Mutations in a minibinder against the Bryobacterales ribonuclease P protein component

The starting design is a helical minibinder of 68 residues, modelled against the protein component of ribonuclease P from Bryobacterales.

Target sequence: MAGFPKSARILQSKDFRKVYDGGVRFSGPFFAAFCLRDPAPNLAHVFAPPRVGFTVTKTMGCAVVRNRMKRRLREALRPRLALLGGGWEIVLNARSRILLAPFAEIEREVEKLFFKCNG

Starting design: DDEEDIERILRVVIRELRRAGIPIDEADFRPMFYRFLRRNGLVRLSDFSYETLRRFYEEFLERREASQ

Binder helix 1 runs past target A82 and L83 toward N42 and L43, with salt bridges from its R8 to target E111 and from its E16 to target R37. A binder loop sets L45 and F48 against the target stretch from R80 to L83, while helix 3 covers target V46 to P50. All structures and mutation effects here come from computation, and none is measured in an experiment.

1. The double mutant R8Y/Y57I is predicted to destabilize the complex greatly. At binder position 8, tyrosine keeps the contact with target L83, adds F115 and hydrogen-bonds to N118, but gives up the salt bridge to E111. I57 still meets target V46 and F47. Elsewhere, binder V12 and F48 lose contacts and E16 loses its backbone hydrogen bond. The two mutations cannot be separated here, and the starting design remains the running best.

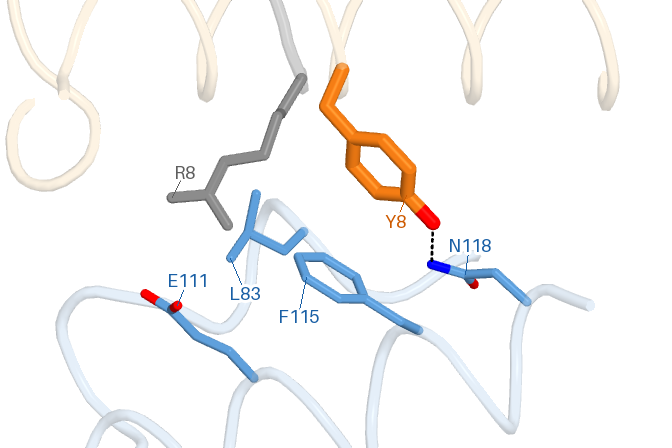
R8Y, with the old side chain in gray, the new one in orange, and target L83, E111, F115 and N118 in blue. Dashes in these pictures mark polar contacts in a single prediction; the discussion ignores those that don't recur across predictions.

2. With E16A and L53F together, computed binding goes down sharply, and the mutant cannot be placed reliably on the target. Alanine cannot reproduce the salt bridge from binder E16 to target R37 or its hydrogen bond to the G86 backbone. Phenylalanine adds bulk where binder L53 meets target A82. Either could be responsible.

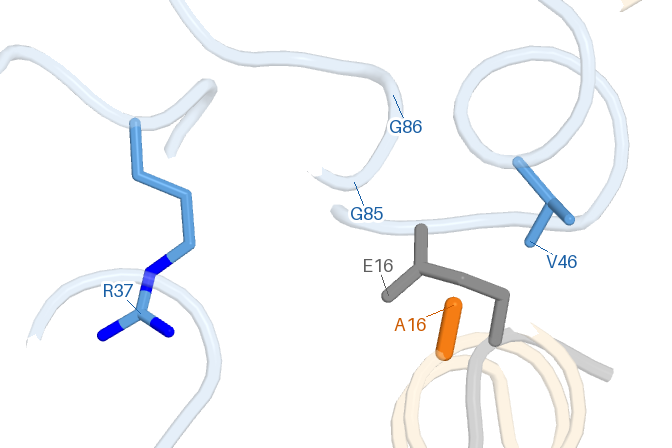
E16A with target R37, V46, G85 and G86.

3. A20V is predicted to stabilize the complex and becomes the running best. On binder helix 1, alanine reaches target N42 and L43, whereas valine also reaches P41 and V46. Its extra methyl groups probably fill space against this largely nonpolar patch. Binder S46 also comes into contact with target P79.

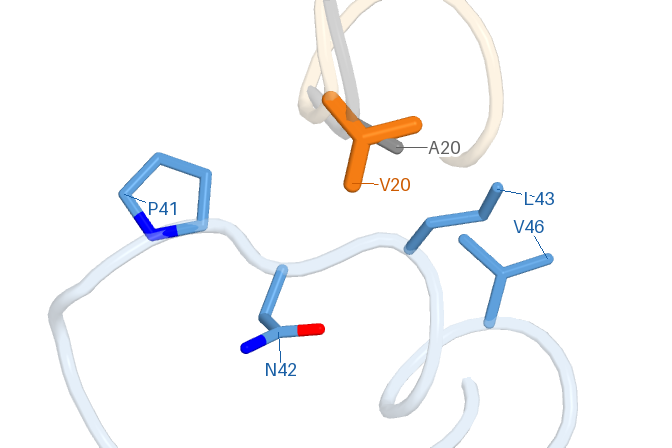
A20V with target P41, N42, L43 and V46.

4. S46G leaves computed binding about the same and is not kept. Without a side chain, this binder loop position only grazes target P79, which suggests that the serine contact contributes little.

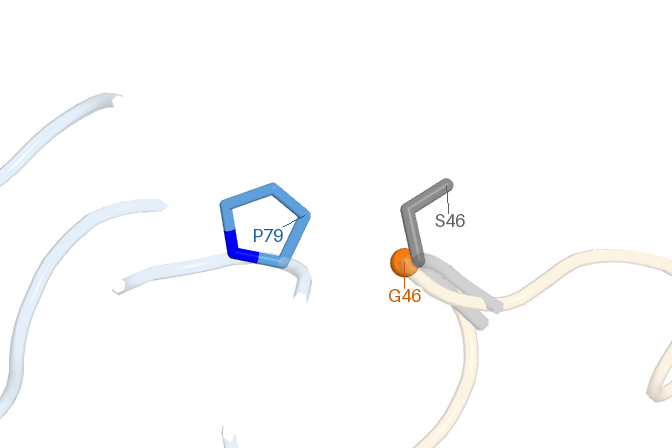
S46G beside target P79.

5. For R54K, the predicted stability of the complex is essentially unchanged. Both long, positive side chains lie against target F47 from binder helix 3, so the guanidinium group seems dispensable. The contact between binder S46 and target P79 lapses without evident cost. The running best keeps R54.

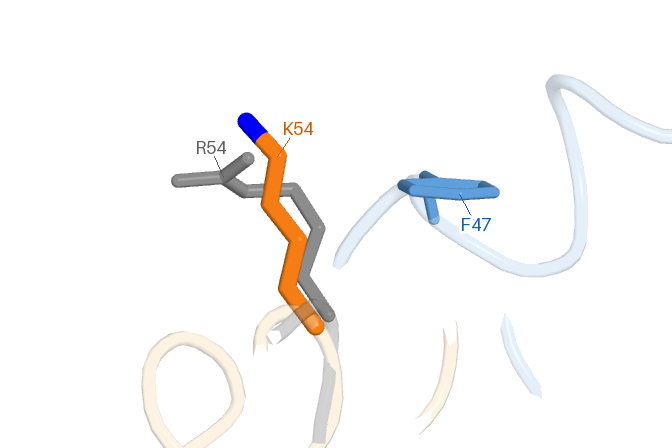
R54K beside target F47.

6. Computed binding goes far down with L45D, and the model finds no dependable placement for the binder. In the running best, this loop leucine rests against target P79, R80 and L83. Aspartate probably puts a charge where nonpolar surface is needed, despite the nearby arginine.

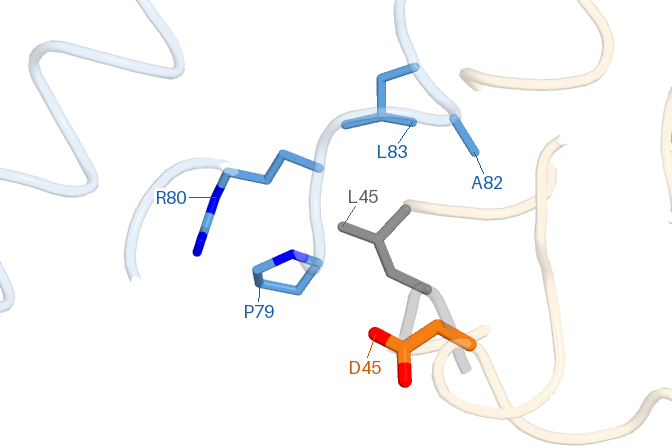
L45D with target P79, R80, A82 and L83.

7. E16Q is predicted to destabilize the complex. Glutamine retains the contact with target G85 and the hydrogen bond to the G86 backbone, but the salt bridge to R37 becomes a hydrogen bond. Binder R19 gains a hydrogen bond to the target D38 backbone, while binder S46, Y50 and L61 lose contacts. Since glutamine has nearly the shape of glutamate, the missing charge is the likely cause.

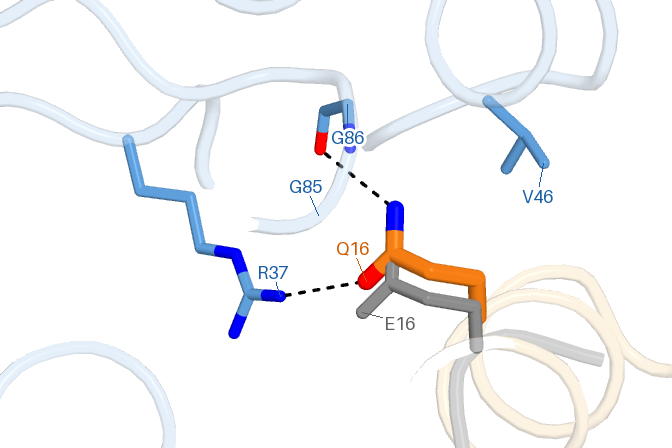
E16Q with target R37, V46, G85 and G86.

8. L45Y brings a large drop in computed binding. Tyrosine still meets target P79 and R80 but loses L83. Binder F48 also leaves target A82, although binder R15 gains contact with target N118. Taken with L45D, this suggests that the site prefers a moderately sized aliphatic side chain to a charge or a bulky ring.

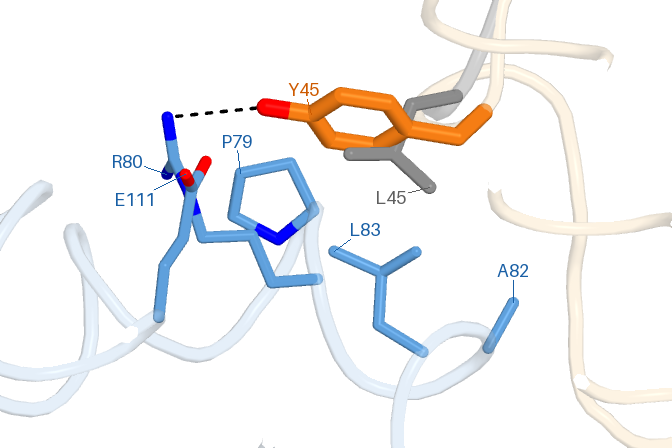
L45Y with target P79, R80, A82, L83 and E111.

9. With R19E, computed binding goes down. Binder R19 sits near the like charge of target R37, and glutamate turns that pairing into a salt bridge. However, the arginine's close packing against target R37 and P41 disappears, while binder R15 gains contact with target N118. The lost packing may be worth more than the new charge pair.

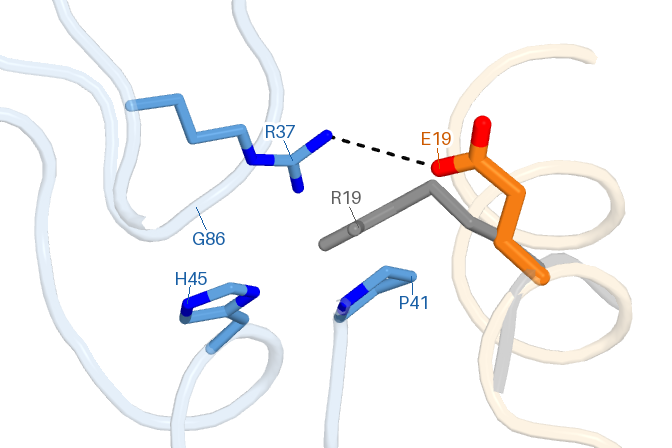
R19E with target R37, P41, H45 and G86.

10. Y50E is predicted to destabilize the complex severely. From binder helix 3, tyrosine covers target A48, P49, P50 and G86 and hydrogen-bonds to the G86 backbone. Glutamate retains only P49. Elsewhere, binder R15 gains target N118 and binder S46 loses P79. A broad ring with a hydroxyl probably suits this proline-rich surface much better than a carboxylate does.

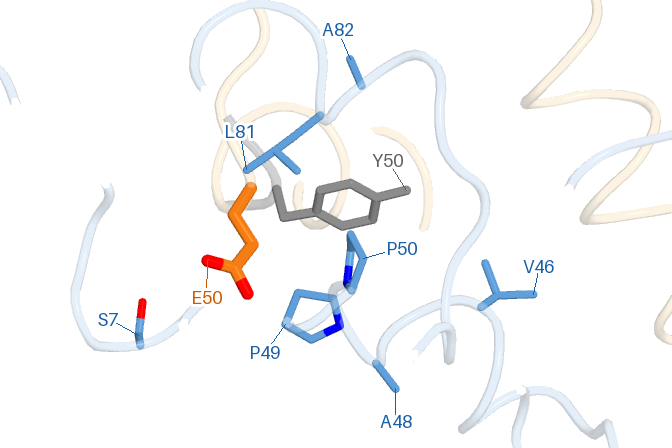
Y50E with target V46, A48, P49, P50, L81 and A82.

11. On its own, Y57I makes computed binding go down. Binder Y57 spans target V46 and F47, but the shorter isoleucine reaches only F47. Binder L61 also loses target F47, and binder S46 loses P79. The ring's reach appears useful. The drop is milder than in mutant 1, hinting that R8Y added to that loss, though the two mutants also differ at position 20.

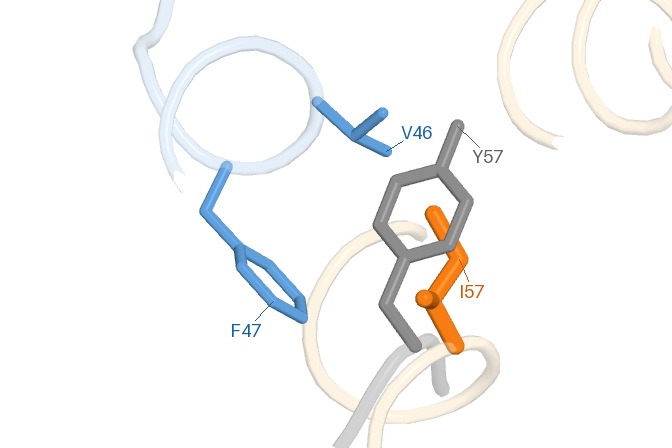
Y57I with target V46 and F47.

12. Combining E16I with F48M sends computed binding steeply down and leaves the bound arrangement uncertain. Isoleucine cannot form glutamate's polar links to target R37 and G86, and methionine replaces the binder loop's ring next to target A82. Mutant 7 casts suspicion on position 16, but neither mutation is isolated.

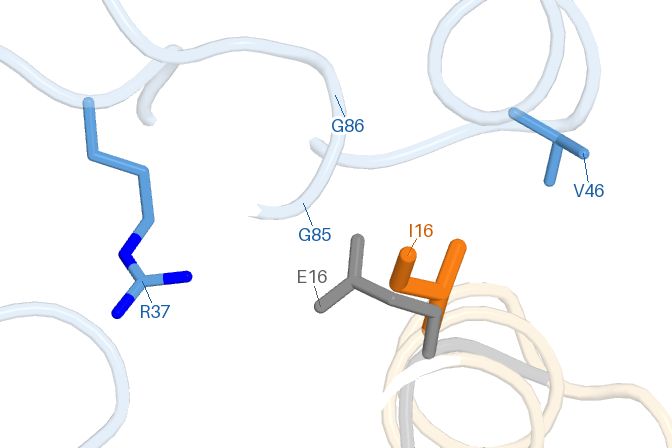
E16I with target R37, V46, G85 and G86.

13. V20F is predicted to be strongly destabilizing. Phenylalanine keeps valine's neighbours, target P41, N42, L43 and V46, and adds H45. Meanwhile, binder L61 loses target L43 and binder S46 loses P79. The patch seems to have room for valine, whereas a ring may push the rest of the binder out of place.

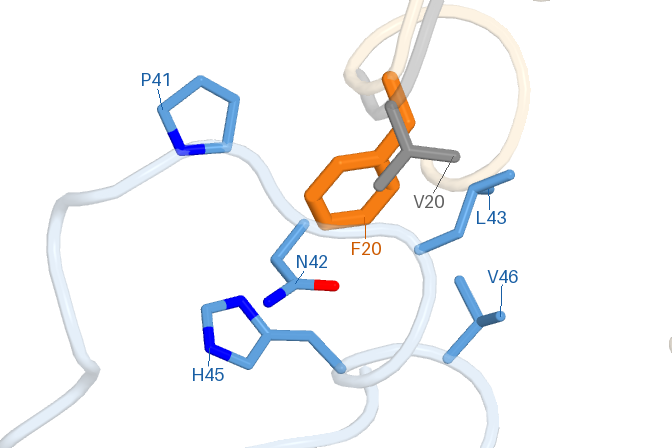
V20F with target P41, N42, L43, H45 and V46.

14. Computed binding goes up with I9V and Y34F, and both join A20V in the running best. On binder helix 1, valine touches target A82 as isoleucine does. Position 34, on binder helix 2, has no lasting target contact with either ring. Binder R15 gains contact with target N118, but this also happens in mutants that fare worse. The contacts neither explain the gain nor show which mutation supplies it.

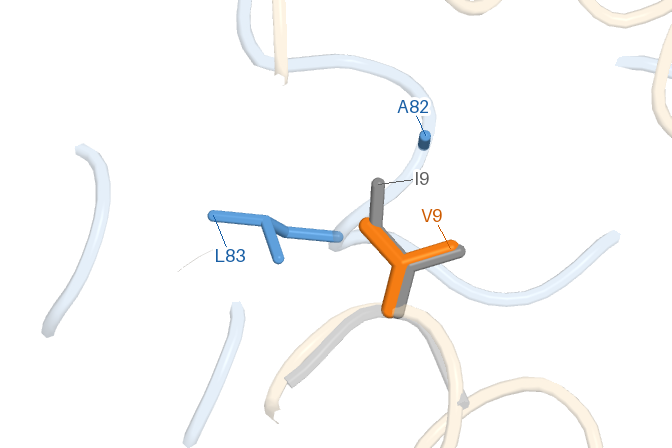
I9V with target A82 and L83.

15. F48L is predicted to stabilize the complex further and is carried forward. The binder's phenylalanine rests against target A82, which leucine only brushes, while binder Y50 gains contact with target L81. A smaller loop residue may let the neighbouring tyrosine settle more closely onto the target.

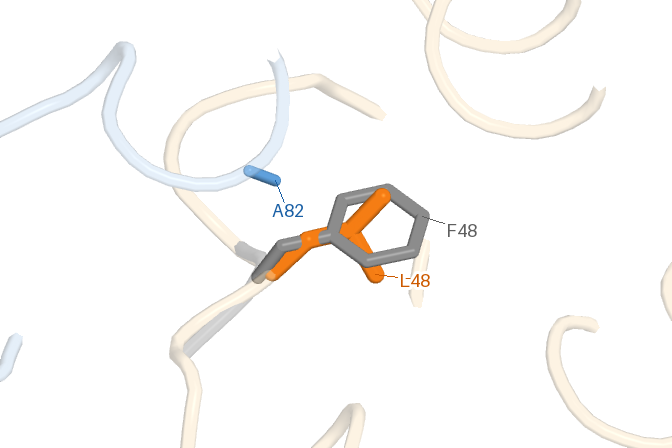
F48L beside target A82.

16. E16N causes a large fall in computed binding. Shorter and neutral, asparagine loses the salt bridge to target R37 and the hydrogen bond to G86, and it hardly reaches V46, G85 or G86. Binder S46 and Y50 lose contacts too. Comparison with the milder E16Q suggests that length matters here as well as charge.

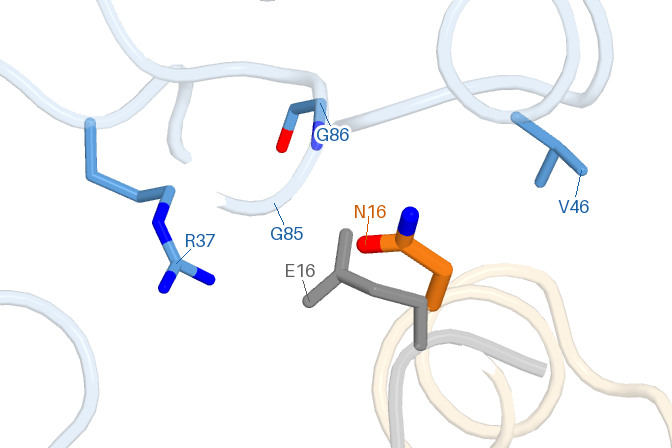
E16N with target R37, V46, G85 and G86.

17. The reversion V9I is predicted to destabilize the complex greatly, so valine stays. Both side chains touch target A82, and the contacts do not account for the difference. Isoleucine's extra carbon may crowd a tight space. The result supports a role for I9V in mutant 14, although the binder now also carries F48L.

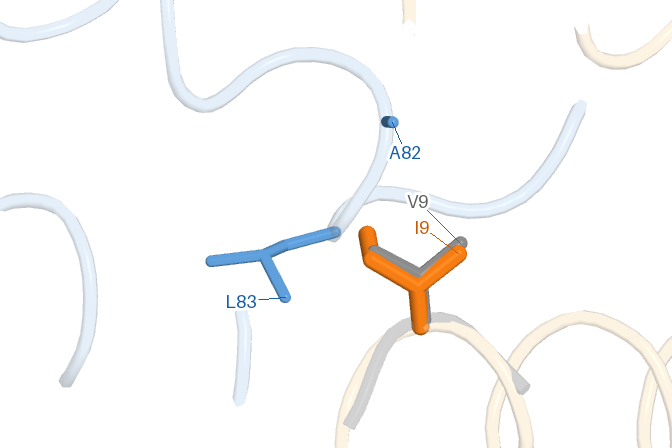
V9I with target A82 and L83.

The best design overall is mutant 15, which carries I9V, A20V, Y34F and F48L. Its computed binding is far above that of the starting design, and its interface is predicted with confidence.

Final design: DDEEDIERVLRVVIRELRRVGIPIDEADFRPMFFRFLRRNGLVRLSDLSYETLRRFYEEFLERREASQ

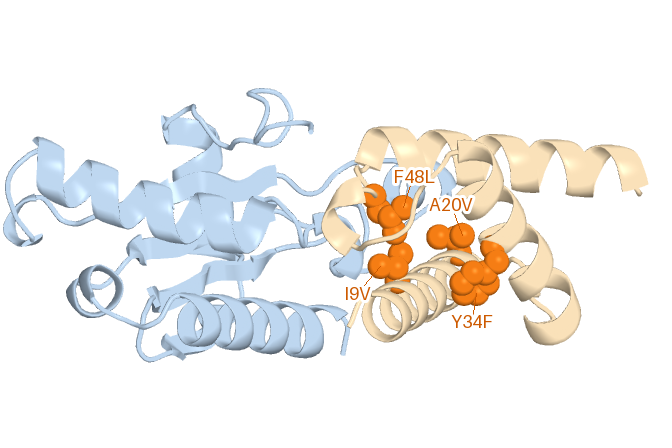
The final complex, with the target in pale blue, the binder in pale orange and the side chains that differ from the start as orange spheres.

For this target, the predictions favor a binder that combines well-sized nonpolar side chains with a polar anchor. That anchor is glutamate at binder position 16, which has the charge and length to reach both target R37 and the G86 backbone. Binder L45 supplies aliphatic surface against target R80 and L83, Y50 covers target A48 to P50 while hydrogen-bonding to nearby backbone, and Y57 spans target V46 and F47. Arginine is favored over glutamate at binder position 19 despite the nearby like charge. Binder R8 retains its salt bridge to target E111, though it is never mutated alone.

Near target A82, the predictions favor modest size, with valine at binder position 9 and leucine at 48. At binder position 20, valine suits the target patch from P41 to V46 better than either alanine or phenylalanine. Binder positions 46 and 54 tolerate the substitutions tried, and the contribution of F34 is unresolved. The changes to avoid are a neutral or shorter side chain at binder position 16, an acid at 19, 45 or 50, a bulky ring at 20 or 45, and isoleucine at 9 or 57.